Scientist: The target is a YozE family protein from Bacillota: MKFIIWLKHIKEINRPVGDLAYDILRDRNFPNSNNYADMSSYLERKLDRNQFKMFEKLYELYKSDIN

The starting nanobody, numbered sequentially along its chain, is: QVQLVESGGGSVQAGGSLRLSCAASGNTSDIYAMGWFRQAPGKEREGVAALRWRTGTTYYADSVKGRFTVSLDNAKNTVYLQMNSLKPEDTALYYCAASTDVFYSGYLRPGSYDYWGQGTQVTVSA

Here is the predicted structure of the unmutated complex.
Amino acid sequence: MKFIIWLKHIKEINRPVGDLAYDILRDRNFPNSNNYADMSSYLERKLDRNQFKMFEKLYELYKSDIN
Amino acid sequence: QVQLVESGGGSVQAGGSLRLSCAASGNTSDIYAMGWFRQAPGKEREGVAALRWRTGTTYYADSVKGRFTVSLDNAKNTVYLQMNSLKPEDTALYYCAASTDVFYSGYLRPGSYDYWGQGTQVTVSA
């Protein structure tokens, strides 16, 4: 399962994480590769420090869920 | 292609209240966020309050927290700024702004917004 598809569920559960998930899902320029290095590089340029930590935790949850 | 029209500006005494309205038209389903900005003579435009269109999450400048409230009427595609306990320092031309692009952060930064109204004057007398 791709990260972007998994995000659809998360945006409904938790307000701070849900807002980030919603923004990623709406962002037409978000990397289409499902490659962590591409996604993290892109978001590092867009997110503040706290939002980026939230992304990192969200990605670890995703990796745990799909295993 | 969003058009914005502000209304509700005027003159009030310090301690008074005003309610600004910003009616959005055009591709309003494409709106990501809307914000209120203000500019006093000789000063730079500054963010006052903003909200996320779909979730209603709000953001406020420290100088207006507890006094101003931004809200959305989805049925009318209209954003309001309720301004209470007004001070002479609040005197400014108030602008409504909208973005259709995701910007993740910077809701009170003018550069995040692409569509602007013409502004409505608020004057607060001592």

All structures and outcomes here are computed rather than measured, with each effect judged by comparing predicted interfaces.

What happens if we swap the binder's tyrosine 32 to phenylalanine and valine 102 to isoleucine?

Colleague: The pair is computed to be unfavorable. Tyr32 in CDR1 and Val102 in CDR3 both rest against target Asp23 and Arg26, and Tyr32 hydrogen-bonds to that aspartate. Phenylalanine lacks the necessary hydroxyl, but this candidate has no reliable placement, and neither swap is isolated.

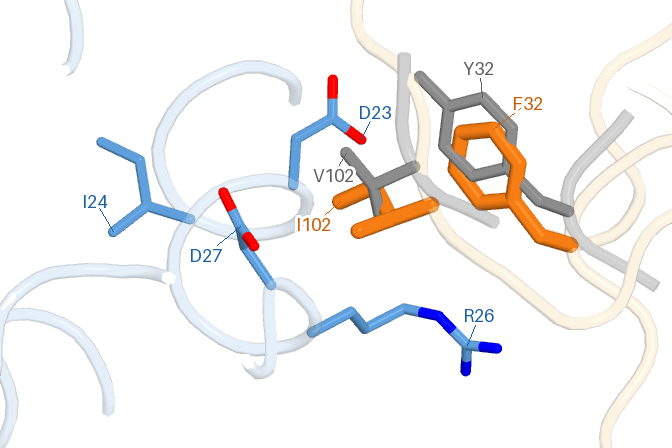
Tyrosine 32 to phenylalanine and valine 102 to isoleucine, with old side chains gray, new ones orange, and target residues including Asp23 and Arg26 blue. In every panel, a dashed line is a polar contact in that particular model; the text follows the consensus of the predictions, so the two can differ.

Scientist: What about tyrosine 32 to asparagine, threonine 100 to tyrosine and tyrosine 107 to lysine?

Colleague: Together they are computed to be strongly unfavorable. In the baseline, CDR3's Thr100 makes a backbone hydrogen bond with target Arg26, while Tyr107 only grazes target Asp23. Losing the Tyr32 ring may matter, though the new complex is too uncertain to tell.

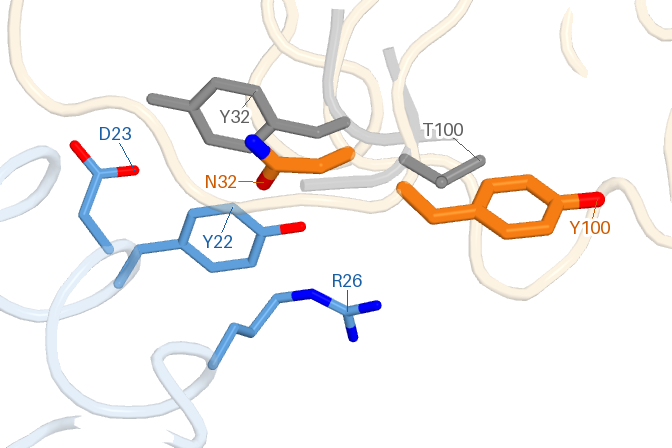
Tyrosine 32 to asparagine and threonine 100 to tyrosine, near target Tyr22, Asp23 and Arg26.

Scientist: And valine 102 to phenylalanine alone?

Colleague: That is computed to be very unfavorable, leaving no dependable binding arrangement. The space beside target Asp23 and Arg26 probably suits compact valine better than a bulky ring.

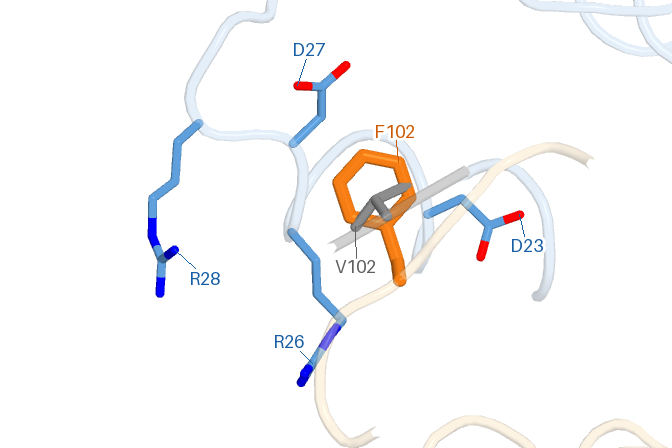
Valine 102 to phenylalanine, near target Asp23, Arg26 and Asp27.

Scientist: Suppose we combine aspartate 30 to glutamate, tyrosine 32 to phenylalanine and threonine 57 to serine?

Colleague: The computed effect is unfavorable. Binder Asp30 has a backbone hydrogen bond with target Arg26, and Thr57 in CDR2 brushes target Arg15 and Asp19. The new contacts are unresolved, but the missing Tyr32 hydroxyl is again a suspect.

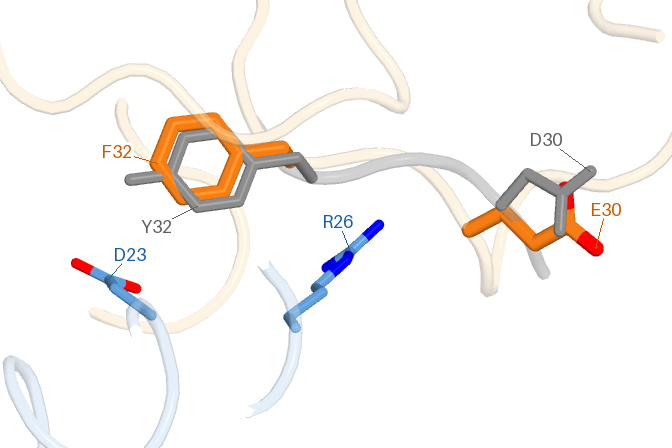
Aspartate 30 to glutamate and tyrosine 32 to phenylalanine, beside target Asp23 and Arg26.

Scientist: How does tyrosine 107 to phenylalanine fare?

Colleague: It is computed to be favorable and becomes the baseline. Tyr107 hardly reaches target Asp23, and Phe107 makes no consistent contact. Elsewhere, binder Thr55 gains a hydrogen bond to target Asp19, and Val102 gains packing against target Asp27, so the benefit may be indirect.

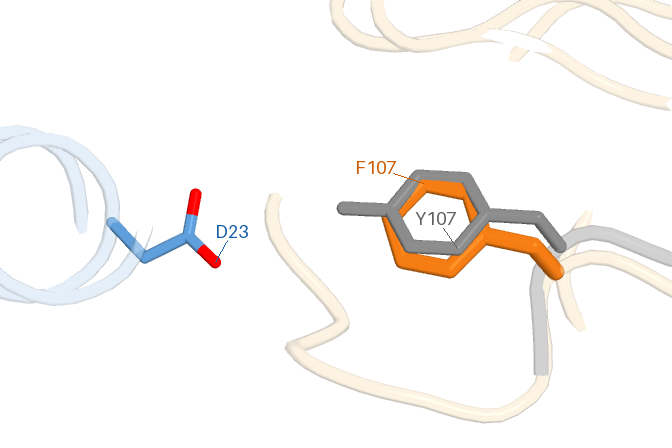
Tyrosine 107 to phenylalanine, with target Asp23.

Scientist: Then threonine 55 to serine with aspartate 101 to glutamate?

Colleague: This candidate is computed to be favorable, so both swaps carry forward. In CDR2, Ser55 keeps the hydrogen bond to target Asp19 but loses packing against target Arg15. CDR3 position 101 has no stable contact either way, and binder Val102 loses its contact with target Asp27. These changes don't explain the gain.

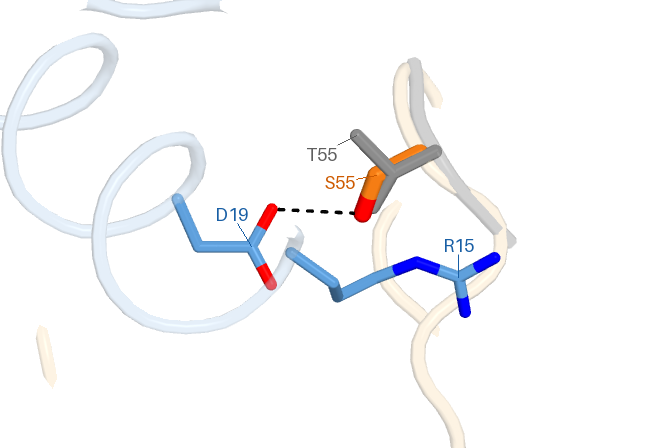
Threonine 55 to serine, beside target Arg15 and Asp19.

Scientist: What does tyrosine 104 to histidine do?

Colleague: It comes out as highly unfavorable in the computation. Tyr104 in CDR3 nestles among target Leu20, Asp23, Ile24, Asp27, Leu43, Lys46 and Leu47, with a hydrogen bond to Asp27 and a backbone one with Gln51. Histidine gives no trustworthy pose, and is probably too small and polar for this partly hydrophobic site.

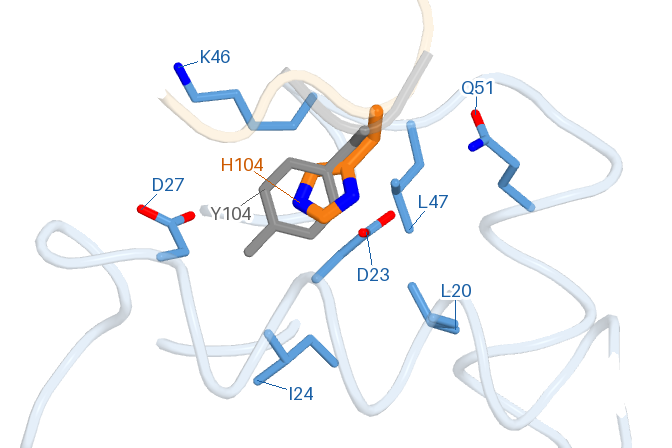
Tyrosine 104 to histidine, among target Leu20, Ile24, Asp27 and Leu47.

Scientist: And aspartate 30 to glutamate with serine 105 to lysine?

Colleague: They are computed to be about neutral, so the baseline stays. Glu30 preserves the backbone bond with target Arg26. In CDR3, Lys105 trades serine's hydrogen bond to the target's Lys46 backbone for packing against Lys46 and Leu47, perhaps an even exchange.

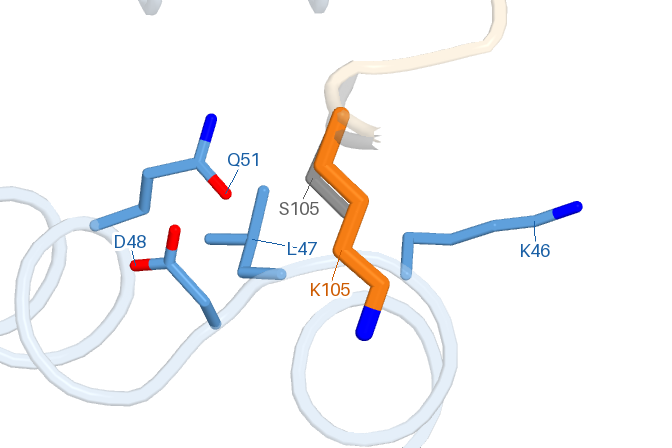
Serine 105 to lysine, near target Lys46 and Leu47.

Scientist: What of threonine 57 to aspartate, valine 102 to lysine and phenylalanine 103 to glutamine?

Colleague: That set is computed to be strongly unfavorable, with no clear placement. In the baseline, Thr57 hydrogen-bonds to target Asp19 and Phe103 skims target Lys46. Aspartate might repel target Asp19, while lysine would replace valine's packing with a positive charge near target Arg26.

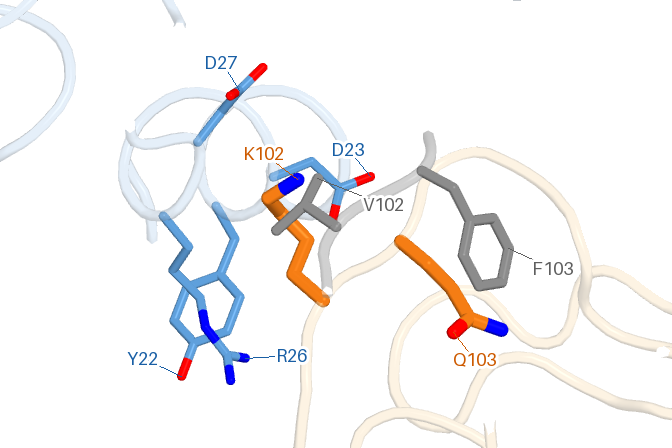
Valine 102 to lysine and phenylalanine 103 to glutamine, with target Asp23, Arg26 and Asp27.

Scientist: How about tyrosine 32 to glutamate?

Colleague: The computed result is very unfavorable. Glu32 forms a salt bridge with target Arg26 but gives up tyrosine's packing and its hydrogen bond to target Asp23. Binder Asp30 and Thr100 also lose their backbone bonds with that arginine, suggesting the ring helps position it.

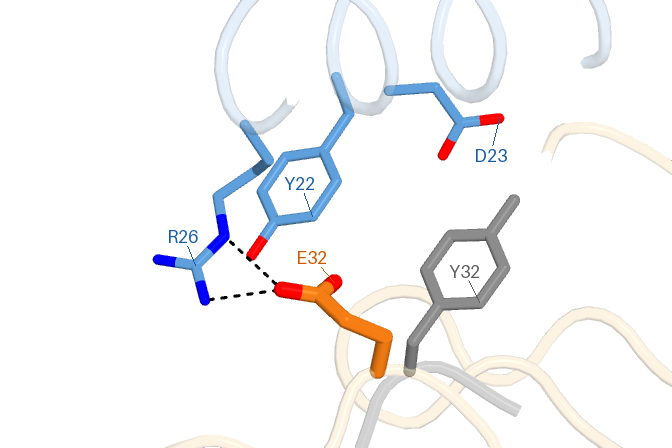
Tyrosine 32 to glutamate, beside target Asp23 and Arg26.

Scientist: Next, arginine 52 to lysine and serine 55 to threonine?

Colleague: These are computed to be unfavorable. Arg52 in CDR2 forms salt bridges with target Asp19 and Asp23, whereas lysine here reaches only the latter. Binder positions 55 and 57 also lose their hydrogen bonds to target Asp19, which apparently outweighs Val102 regaining contact with target Asp27.

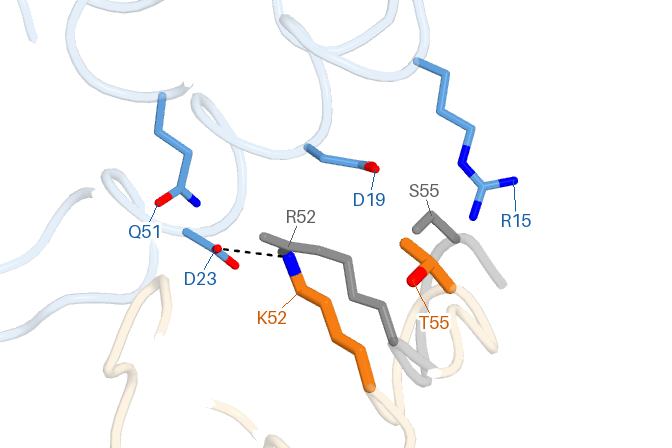
Arginine 52 to lysine and serine 55 to threonine, near target Arg15, Asp19 and Asp23.

Scientist: What about tyrosine 32 to aspartate?

Colleague: It is computed to be strongly unfavorable. Like glutamate, it exchanges tyrosine's contacts for a salt bridge with target Arg26, and the same backbone bonds disappear. It also puts a negative charge close to target Asp23.

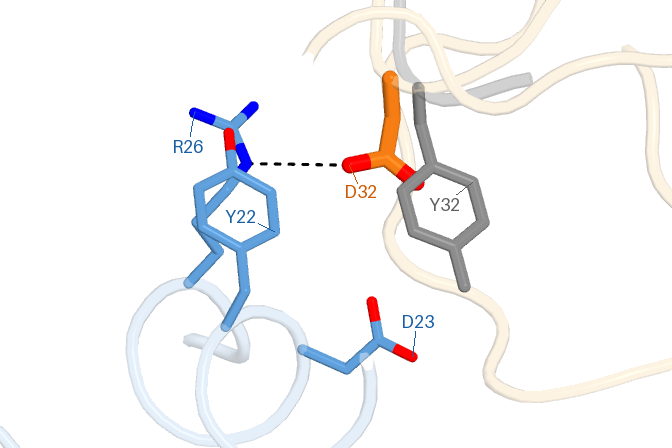
Tyrosine 32 to aspartate, beside target Asp23 and Arg26.

Scientist: Consider threonine 100 to isoleucine, valine 102 to arginine and serine 105 to aspartate. What follows?

Colleague: A large unfavorable effect is computed, without a credible pose. The original residues contact target Asp23, Arg26 and Lys46. The new arginine could crowd and repel target Arg26, but its share can't be separated.

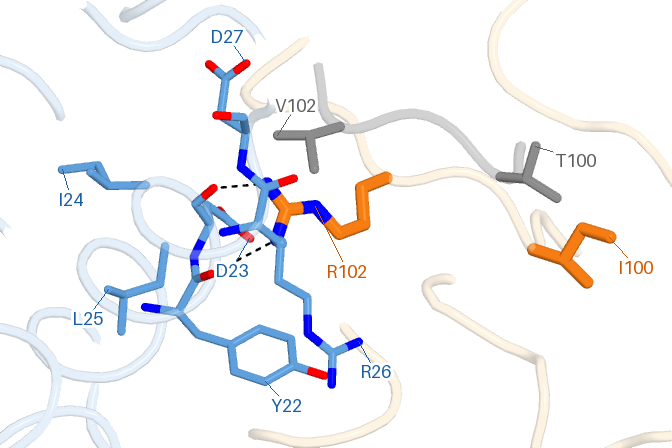
Threonine 100 to isoleucine and valine 102 to arginine, near target Asp23, Arg26 and Asp27.

Scientist: And arginine 52 to lysine with threonine 57 to arginine?

Colleague: This pair is computed to be highly unfavorable. Lys52 keeps both salt bridges but no longer lies against target Asp19. Arg57 finds no lasting partner, and binder positions 55 and 57 lose their hydrogen bonds to that aspartate. Positive charge alone seems insufficient.

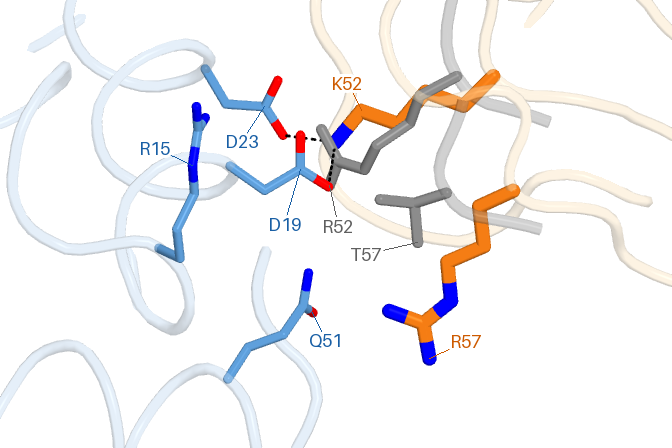
Arginine 52 to lysine and threonine 57 to arginine, near target Arg15, Asp19 and Asp23.

Scientist: What happens with arginine 52 to valine?

Colleague: That is computed to be very unfavorable. Short, uncharged valine loses the packing and salt bridges to target Asp19 and Asp23, which suggests arginine anchors this acidic patch.

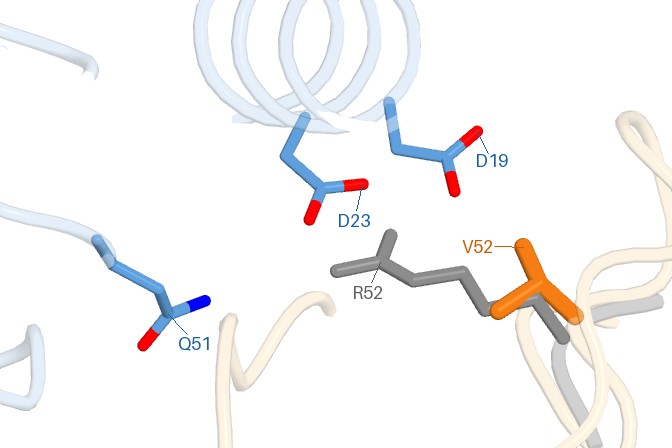
Arginine 52 to valine, with target Asp19 and Asp23.

Scientist: How about aspartate 30 to arginine, serine 55 to threonine and threonine 57 to arginine?

Colleague: The combination is computed to be favorable and becomes the baseline. Arg57 now lies against target Arg15 and Asp19, with a salt bridge to Asp19 and a hydrogen bond to Asn14. Binder Arg54 gains a hydrogen bond to the target's Lys11 backbone, while Thr55 only grazes target Asp19. Arg30 keeps the backbone bond with target Arg26 despite their like charges. Arg57 may need binder Arg52 to settle this way, though no swap can take sole credit.

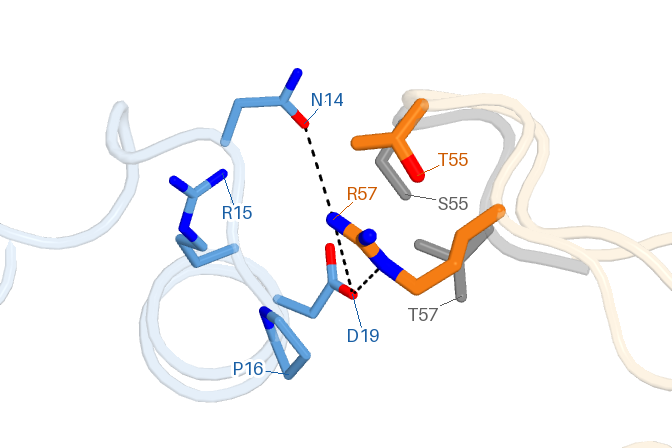
Serine 55 to threonine and threonine 57 to arginine, beside target Asn14, Arg15 and Asp19.

Scientist: Then arginine 30 to asparagine and arginine 52 to phenylalanine?

Colleague: They are computed to be strongly unfavorable, and the placement becomes uncertain. Position 30 has kept its backbone bond through other swaps, so the likelier cause is phenylalanine's inability to form salt bridges with target Asp19 and Asp23.

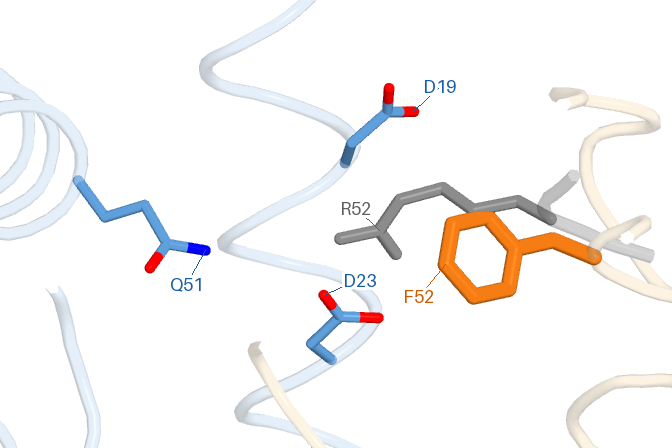
Arginine 52 to phenylalanine, with target Asp19 and Asp23.

Scientist: What of tyrosine 32 to valine, arginine 54 to leucine and tyrosine 104 to asparagine?

Colleague: The computed outcome is highly unfavorable, with no reliable complex. Both tyrosine rings go, along with an arginine that bonds to target Lys11, pairs with target Glu12 and leans on target Tyr22. Any of these losses could contribute.

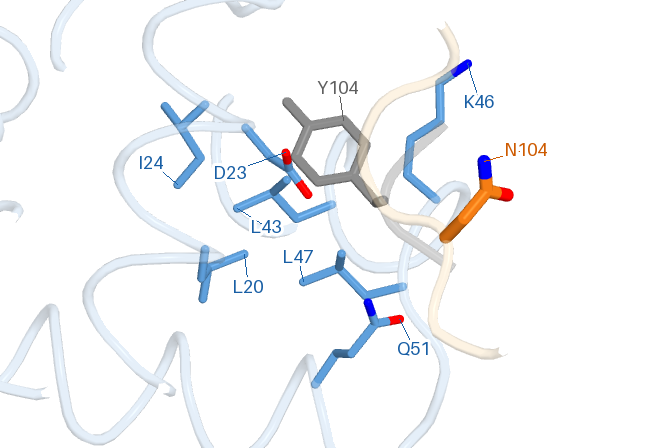
Tyrosine 104 to asparagine, among target Leu20, Ile24, Leu43 and Leu47.

Scientist: And arginine 57 to lysine?

Colleague: It is computed to be unfavorable. Lysine merely brushes target Asp19, losing arginine's salt bridge, packing and hydrogen bond. Binder Arg54 trades its bond with target Lys11 for a salt bridge with Asp19, and Arg30's charge no longer sits near target Arg26. Arginine's broad, flat tip seems better suited to reaching several partners from position 57.

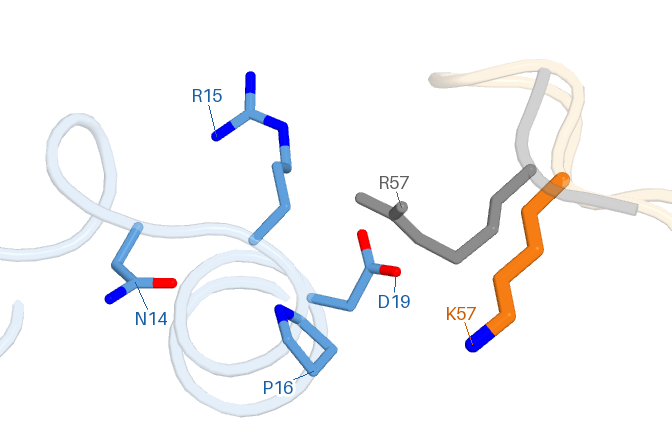
Arginine 57 to lysine, beside target Asn14, Arg15 and Asp19.

Scientist: Which candidate is best overall?

Colleague: The one carrying aspartate 30 to arginine, threonine 57 to arginine, aspartate 101 to glutamate and tyrosine 107 to phenylalanine, with position 55 back at threonine. It is computed to be far more favorable than the start, with a confidently predicted interface where Glu101 now forms a salt bridge with target Arg28.

Its sequence is: QVQLVESGGGSVQAGGSLRLSCAASGNTSRIYAMGWFRQAPGKEREGVAALRWRTGRTYYADSVKGRFTVSLDNAKNTVYLQMNSLKPEDTALYYCAASTEVFYSGFLRPGSYDYWGQGTQVTVSA

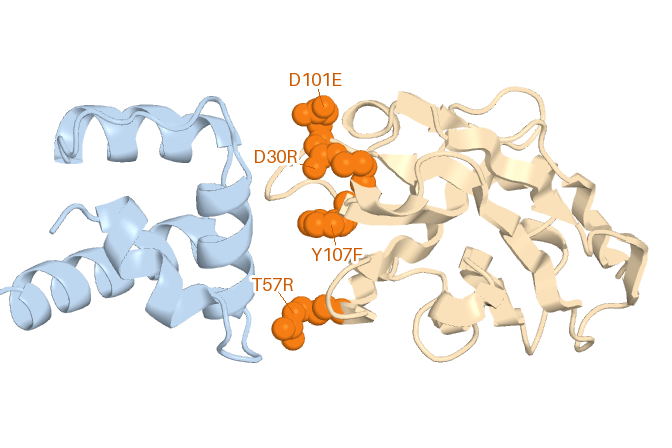
The final complex, with the target pale blue, the binder pale orange, and side chains that differ from the start as orange spheres.

Scientist: So what does this target want from a binder?

Colleague: The predictions favor arginines at binder positions 52 and 57, facing the acidic patch of target Asp19 and Asp23. They favor Tyr32 and compact Val102 against target Asp23 and Arg26, and Tyr104 among the target's leucines and isoleucine, hydrogen-bonded to target Asp27. Binder position 107 does better with phenylalanine than tyrosine, while 30 and 105 appear more tolerant.

The predictions argue against acidic residues at 32, bulk at 102, a smaller polar side chain at 104, and hydrophobic residues at 52. Even lysine looks an inadequate substitute at 52 or 57, so shape and hydrogen bonding appear to matter alongside charge.